# Recognizing a mixed surface on an mRNA interferase

A surface that sets small hydrocarbon side chains beside charged groups and a loop poses several chemical problems at once. A binder has to cover the nonpolar patch without leaving cavities, while any polar group that it shields from water needs a new partner. Such a site, on an mRNA interferase from the Terrabacteria group, was the target of a 94-residue minibinder. Nothing was tested at the bench: all structures and all effects on binding were computed.

Target sequence: MRRGEIRWADLDPGRGAESNKRRPAVIVSNDGANTTAARLGRGVITVVPVTSNIDRVYPFQVLLPSATTGLAHDSKAQAEQVRSIAGERVGSLIGTVTGVQLAALDEALRLHLAL

Starting binder: NEEEEEIIEDLKEIDKKLEKGEGPLSKEDEKAVDRFADYLGKKKDSEIVKLLEKFAKKSKIIGTLFIILKPQIKQGPVREELEFMVRVMKRALN

Backbone model:
């Protein structure tokens, strides 16, 4: 698992506007933490959920075209829904965001978190 | 015009670095991004959108960012999206 990978993630249970099923997610935790979680078979991975509902894309969200990501549909990363999940809830690889897409997601996270 | 073409050529040098996975941005690359931002920042909002479309056709980094940010550009103040785009460009080779 590496930062910028898009993987299936078990996001159940969600609350309110949060994601609440197995969905694509972008790994955003640092690779040191990702490697440690994978080696120990436990720990947490921080992810940004992805949805194919792109009717509105807010400034803290990033469009992820299917052509460059391996996603089945044009989608968006929802930086406002960033969350930690148990590492065993992270599933198979779908694809990897480009360097530019990851930089945009970083800026979306900074915008949302006031950093 | 000639200034726009000079900016495009500078951005194409950044494109080459992104294709090769080279980084971080040099001081000359940062100046190129600043020149792009300053040039567009002097224009009316409607002109900014048209110039972004023109630059998107000729520079891969602008093209990618325009696609990613097109919904926000259409919905909100284009000047804020230009500032966001500039920050992303400077981060892309961190």
């Amino acid at each position: 698992m590496r930062r910028g990978e898009i993987r299936w993630a078990d996001l159940d249970p969600g609350r309110g506007a949060e994601s609440n099923k197995r969905r694509p997610a972008v790994i955003v935790s640092n690779d040191g933490a990702n490697t440690t979680a994978a080696r120990l078979g436990r720990g947490v991975i921080t992810v940004v959920p992805v949805t194919s509902n792109i009717d509105r894309v807010y400034p803290f969200q990033v469009l992820l075209p299917s052509a460059t990501t391996g996603l089945a549909h044009d989608s968006k990363a929802q930086a406002e829904q960033v969350r930690s999940i148990a590492g065993e809830r992270v599933g198979s690889l779908i694809g990897t965001v480009t360097g530019v897409q990851l930089a945009a997601l970083d800026e979306a996270l900074r915008l949302h978190l006031a950093l | 015009n000639e200034e726009e073409e000079e900016i495009i050529e500078d951005l194409k040098e950044i494109d080459k670095k992104l294709e090769k996975g080279e980084g971080p941005l040099s001081k000359e690359d940062e100046k190129a991004v600043d020149r792009f931002a300053d040039y567009l920042g002097k224009k009316k909002d409607s002109e900014i959108v048209k110039l972004l479309e023109k630059f998107a056709k000729k520079s891969k980094i602008i093209g990618t960012l325009f696609i990613i940010l097109k919904p926000q550009i259409k919905q909100g103040p284009v000047r804020e999206e230009l500032e966001f785009m500039v920050r992303v460009m400077k981060r892309a080779l961190n």

The site comprised a target helix bearing V100, A103, A104, D106, E107 and R110, a loop spanning R56 to P59, and the strand residues V62 and L63. The binder faced it with its fourth and fifth helices. Each variant was compared with its parent, the best design up to that point.

## 1. L18->V and F84->V

L18->V with F84->V merited a look, because the pair greatly impaired predicted binding. In the parent, F84 of helix 5 lay against the target's E107 and A108, while L18 of helix 1 only grazed the target's V100. The variant could not be placed reliably on the target. A short, branched valine may have been unable to fill the ring's space, although either swap could have been responsible.

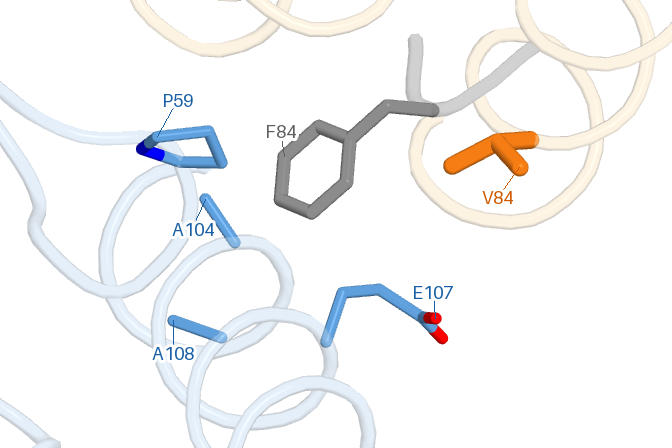
F84->V beside the target's A104, E107 and A108, with the old side chain gray, the new one orange and target residues blue. Dashes in these pictures mark polar contacts in a single prediction; the discussion ignores those that don't recur across predictions.

## 2. R91->M

R91->M yielded a binder predicted to grip the target less firmly than the parent. R91, in helix 5, had rested on the target's A103, D106, E107 and R110, forming a salt bridge with E107 despite the nearby positive charge of R110. Methionine offers a long chain but no charge, and the variant's docking was uncertain. The ion pair therefore seemed worth more than relief from the repulsion.

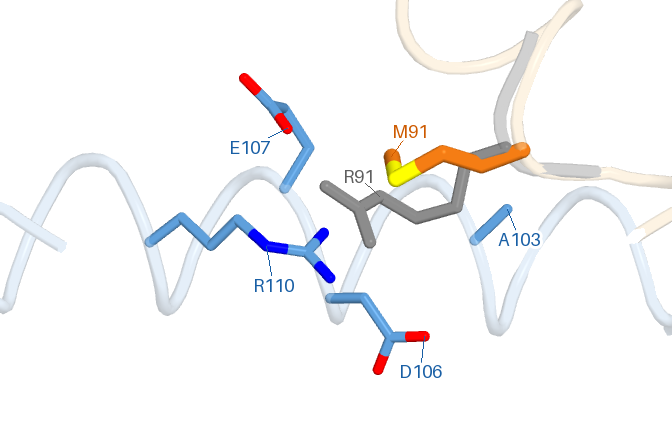
R91->M with the target's A103, D106, E107 and R110.

## 3. R87->Y and R91->Y

Carrying R87->Y and R91->Y, the binder was severely impaired in modelled binding. Both helix 5 arginines had formed salt bridges with the target's E107. Tyrosine can donate a hydrogen bond but cannot balance a carboxylate's charge, which plausibly explained why no dependable complex emerged. The cost could not be divided between the two positions.

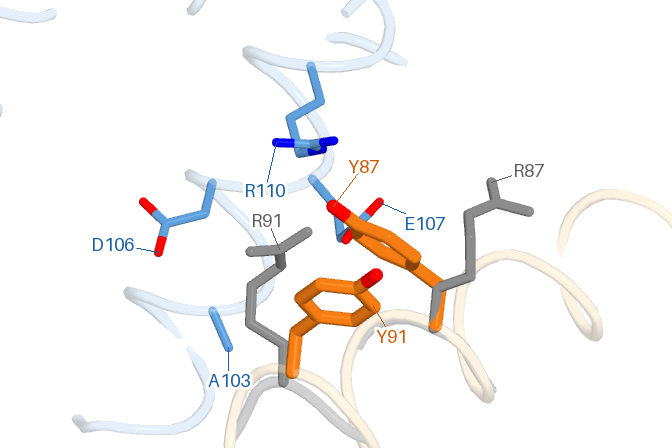
R87->Y and R91->Y, laid onto the earlier design's pose, near the target's A103, D106, E107 and R110.

## 4. Q72->W

With Q72->W, the binder was predicted to hold the target far less firmly. Q72, in helix 4, had touched the target's V57 and hydrogen-bonded to the backbone of its Y58 and Q61. The variant had no well-defined binding position. A slim amide can both donate and accept hydrogen bonds, whereas the bulky indole only donates and probably fitted the loop poorly.

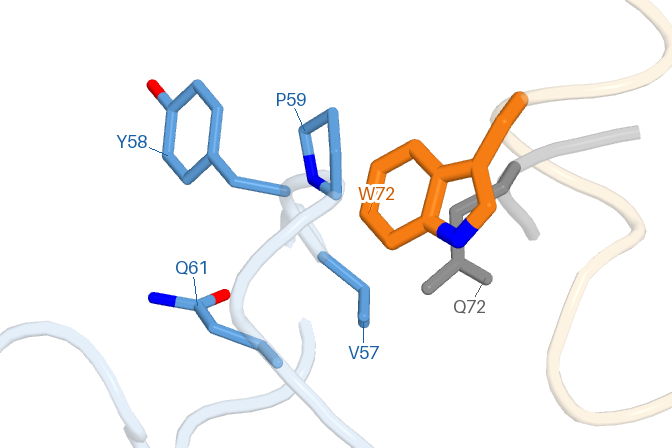
Q72->W beside the target's V57, Y58, P59 and Q61.

## 5. R91->E

R91->E deserved attention, because it sharply weakened computed binding. The arginine's salt bridge to the target's E107 was no longer possible, and the model offered no trustworthy arrangement of the two proteins. Glutamate might have paired with the target's R110, but repulsion from the two acids, D106 and E107, apparently counted for more.

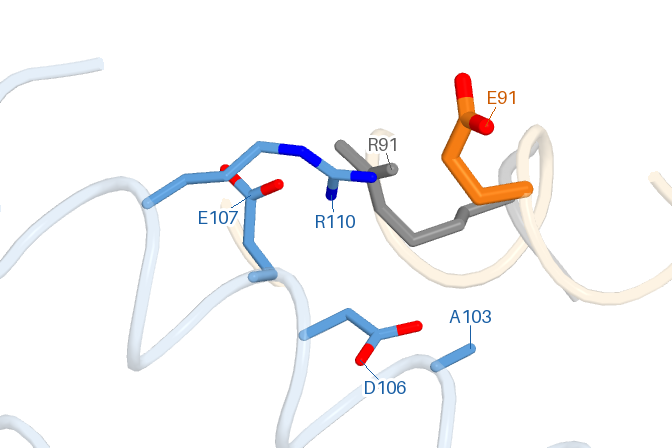
R91->E with the target's A103, D106, E107 and R110.

## 6. T64->E and P77->R

T64->E and P77->R gave a binder expected to grip the target more firmly. In helix 4, T64 had touched only the target's V100; the longer glutamate kept that contact and reached T98, packing against it and forming a hydrogen bond. In a binder loop, R77 met the target's P59, where proline had made no lasting contact.

Elsewhere, the binder's F84 gained the target's A104, while its Q75 lost R56 and its R91 packed less closely on E107. Wider coverage of the site may have outweighed these losses, though neither swap was tested alone. Both were carried forward.

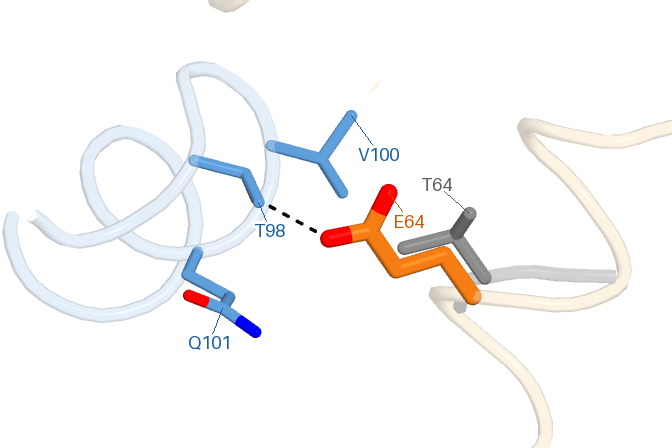
T64->E beside the target's T98, V100 and Q101.

## 7. K50->E

Carrying K50->E, the binder was essentially unchanged in predicted binding. Neither residue at this helix 3 position engaged the target, so even a charge reversal seemed to matter little. The parent was retained.

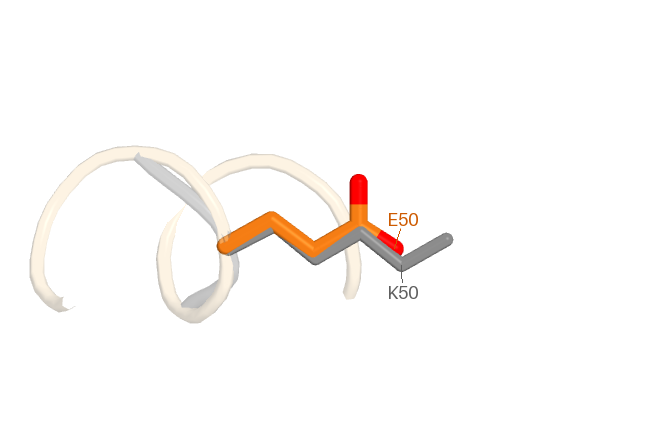
K50->E, with no target residue near enough to draw.

## 8. M85->T

With M85->T, the modelled binder held the target more firmly. Neither side chain, in helix 5, made a persistent target contact, but the binder's I68 newly packed against the target's V62. The smaller, more polar threonine may have let the interface helices settle differently, an indirect effect that the contacts could not establish. This variant became the parent.

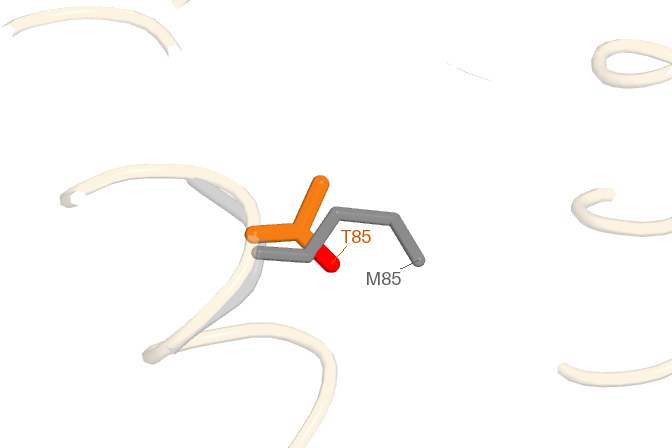
M85->T, with no target residue in drawing range.

## 9. I14->M

I14->M was of interest, because it improved predicted binding. This helix 1 position made no regular contact with the target before or after, yet the binder's P71 picked up a contact with the target's L63. Flexible methionine perhaps adjusted the packing within the binder, although the cause remained unclear. The swap was kept.

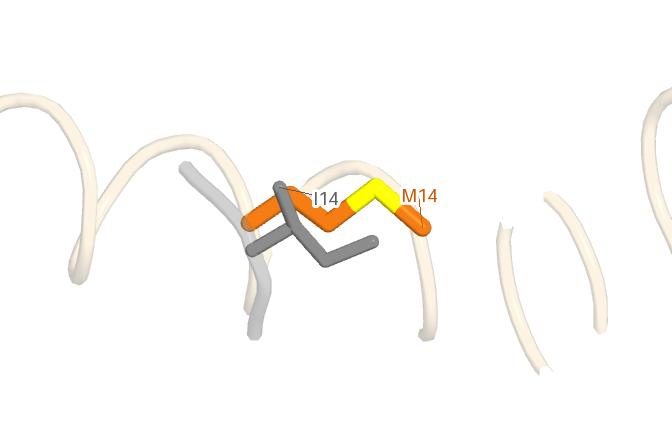
I14->M, with no target residue close by.

## 10. K44->S and T85->I

K44->S and T85->I produced a binder computed to grip far less firmly than the parent. Neither the loop position 44 nor position 85 engaged the target, and the only change, renewed packing of the binder's R91 on the target's E107, did not explain the loss. Threonine had now outperformed two larger hydrophobic residues at 85, hinting at a preference for something small and polar, but K44->S could also have caused the decline.

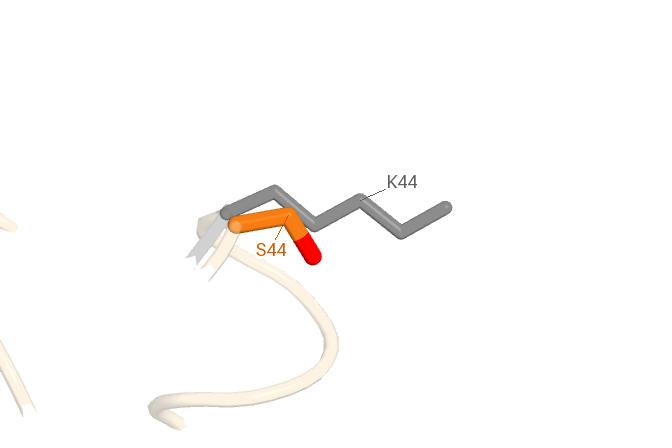
K44->S, with no target residue near enough to show.

## 11. A92->R

Carrying A92->R, the binder was heavily impaired in predicted binding. The helix 5 alanine had lightly brushed the target's G99, V100 and A103. Arginine packed against G99, while the binder's P71 lost the target's L63. A large charged group over this uncharged patch probably crowded the interface without finding a compensating partner.

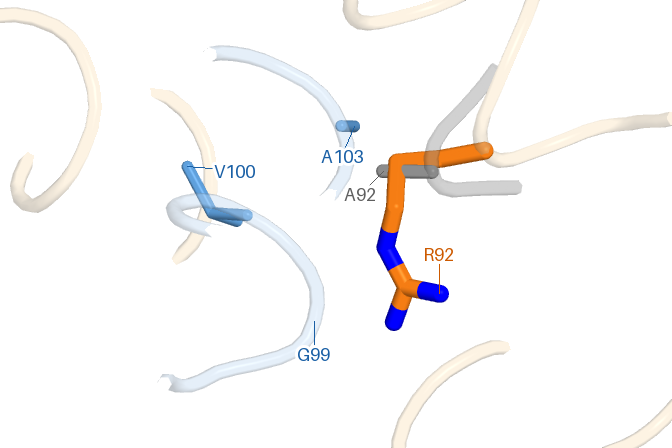
A92->R facing the target's G99, V100 and A103.

## 12. E64->Q and R91->H

With E64->Q and R91->H, the binder was expected to hold the target less firmly. Q64 preserved the hydrogen bond to the target's T98 and the packing on T98 and V100. H91 still touched the target's A103 and D106, but made hydrogen bonds to D106 and E107 in place of the salt bridge. Histidine is mostly uncharged at neutral pH, making the missing ion pair the likelier cause.

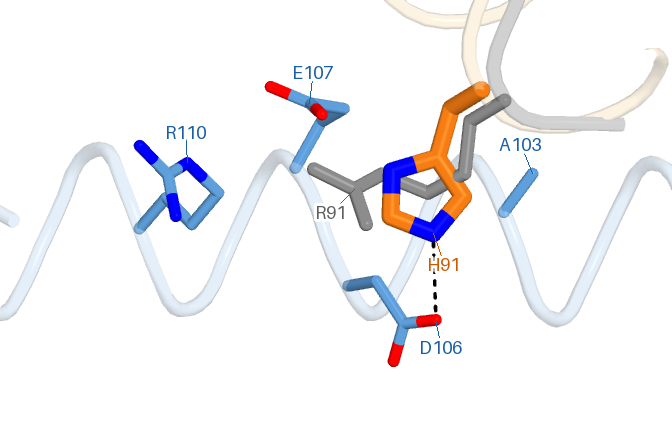
R91->H with the target's A103, D106, E107 and R110.

## 13. S46->K

S46->K was worth examining, because it left predicted binding about where it had been. Neither residue at this helix 3 position settled against the target. The binder's P71 lost the target's L63, and its Q72 lost a hydrogen bond to the Y58 backbone, suggesting that these two contacts were individually dispensable. The swap was not adopted.

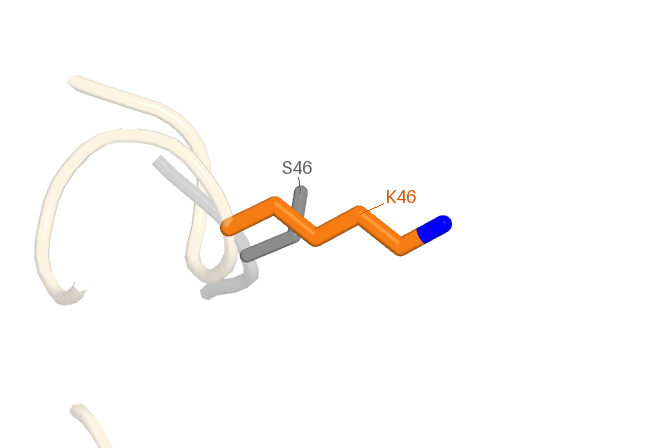
S46->K, with no target residue within drawing distance.

## 14. I61->L and R91->F

I61->L and R91->F yielded a binder with a much weaker modelled grip. In helix 4, either isomer at 61 only skimmed the target's V100. F91 lay on the target's A103 and R110 but gave up D106 and the salt bridge to E107. Packing was also lost between the binder's E64, P71 and V88 and the target's T98, L63 and E107, respectively. An aromatic ring seemed a poor substitute for charge, though the leucine's share was unknown.

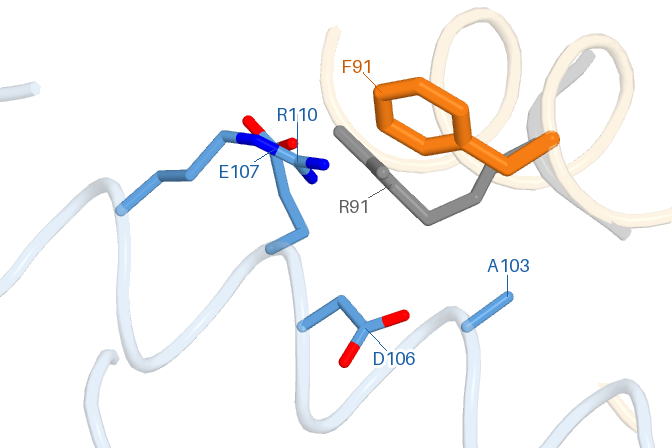
R91->F with the target's A103, D106, E107 and R110.

## 15. P71->M and R91->K

Carrying P71->M and R91->K, the binder was greatly impaired in computed binding. In helix 4, M71 kept the target's V57 but not L63, and the neighbouring Q72 lost a hydrogen bond to the V57 backbone. K91 packed on the target's A103 and D106 yet, although positive, formed no salt bridge with E107. Arginine's reach and broad guanidinium group may have mattered as well as its charge, but removing the proline could also have reshaped helix 4.

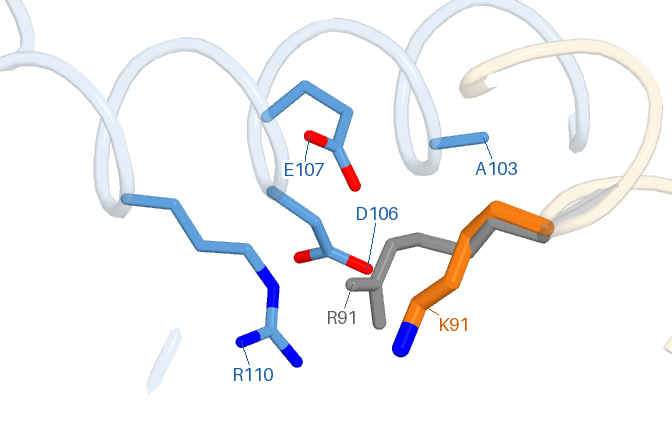
R91->K with the target's A103, D106, E107 and R110.

## 16. L65->V and V88->P

With L65->V and V88->P, the binder was predicted to hold on far more weakly. The binder's L65 had covered the target's V100, and its V88 had sat against A103, A104 and E107. No credible docking was found for the variant. Valine shortens the reach at 65, and proline, lacking a backbone NH, probably disturbed helix 5; either could have spoiled the nonpolar centre of the interface.

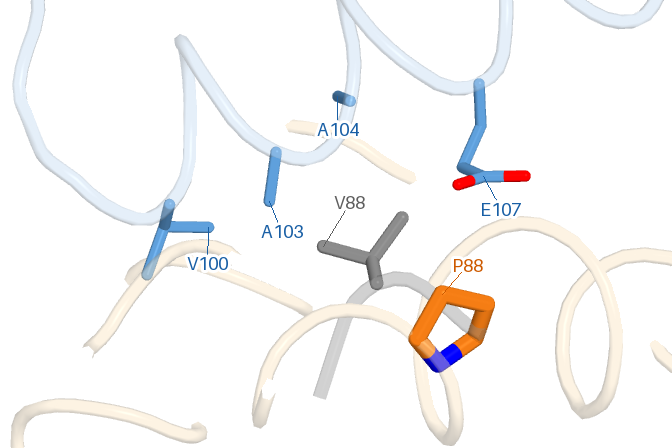
V88->P facing the target's V100, A103, A104 and E107.

## 17. E64->Q and F84->L

E64->Q with F84->L merited a look, because the pair scarcely moved predicted binding. Q64 again reproduced the glutamate's contacts, suggesting that charge was unnecessary there and adding to the suspicion of histidine in variant 12. L84 kept the target's E107 but lost A104.

The binder's I67 and A92 gained the target's P65 and V100, respectively, perhaps offsetting the loss of its P71 contact with L63 and its Q72 bond to the Y58 backbone. An aromatic ring at 84 thus appeared optional. The parent stayed in place.

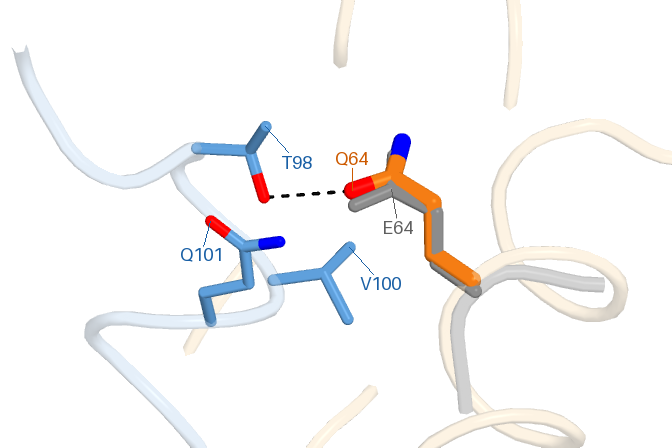
E64->Q beside the target's T98, V100 and Q101.

## 18. L69->V and Q75->K

L69->V and Q75->K gave a binder predicted to grip more firmly. Both lay in helix 4, where position 69 had no sustained target contact in either form. Q75, which in this parent hydrogen-bonded to the target's R56, gave way to a lysine bonded to the backbone of V57. The binder's R91 also regained its packing on the target's E107. An ammonium group is a good donor for a backbone carbonyl and may have anchored the loop better, though the valine could have contributed. Both swaps were kept.

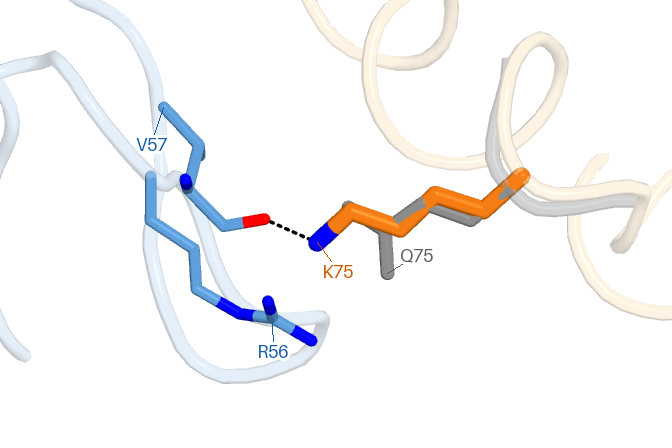
Q75->K beside the target's R56 and V57.

## 19. I67->E

Carrying I67->E, the binder was impaired in modelled binding. The helix 4 isoleucine had lightly touched the target's L63 and P65, whereas glutamate brushed only L63. A carboxylate beside these nonpolar residues probably lost some hydration without gaining a partner. The swap was discarded.

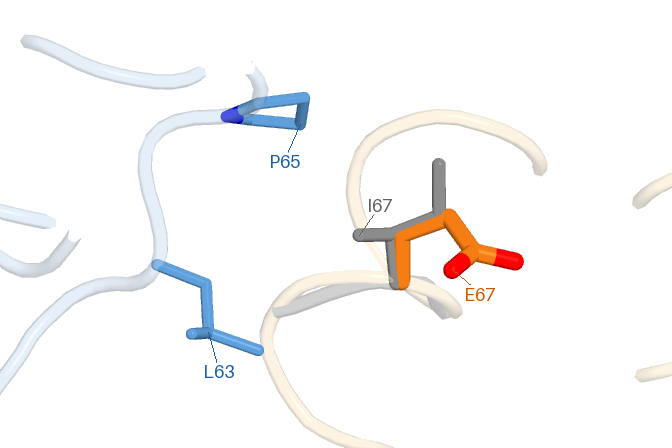
I67->E near the target's L63 and P65.

## The resulting design

Variant 18 was the best overall, carrying I14->M, T64->E, L69->V, Q75->K, P77->R and M85->T. Its interface was modelled with confidence, and its predicted binding was far better than that of the starting binder.

Final binder: NEEEEEIIEDLKEMDKKLEKGEGPLSKEDEKAVDRFADYLGKKKDSEIVKLLEKFAKKSKIIGELFIIVKPQIKKGRVREELEFTVRVMKRALN

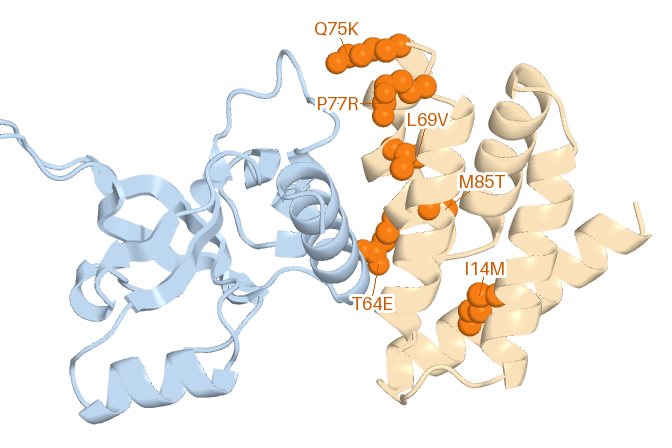
The whole final complex, with the target pale blue, the binder pale orange and side chains that differ from the start as orange spheres.

## What the target asked of a binder

The predictions favored a nonpolar centre bordered by well-placed polar groups. The binder's L65 covered the target's V100, I68 met V62, Q101 and A104, and V88 lay over A103 and A104. Position 84 accepted phenylalanine or, in one paired swap, leucine. Arginines at binder positions 87 and 91 bridged to the target's E107, and every variant that replaced R91 fared worse.

Along the target's loop, the favored design placed P71 against V57 and used Q72 and K75 to hydrogen-bond to its backbone. At the other edge, glutamate or glutamine at binder position 64 reached the target's T98. Methionine at 14 and threonine at 85 helped without engaging the target directly.

The predictions argued against tryptophan at binder position 72, arginine at 92, and an acid at 67 or 91. On the weaker evidence of paired swaps, they also discouraged valine at 65 or 84 and proline at 88.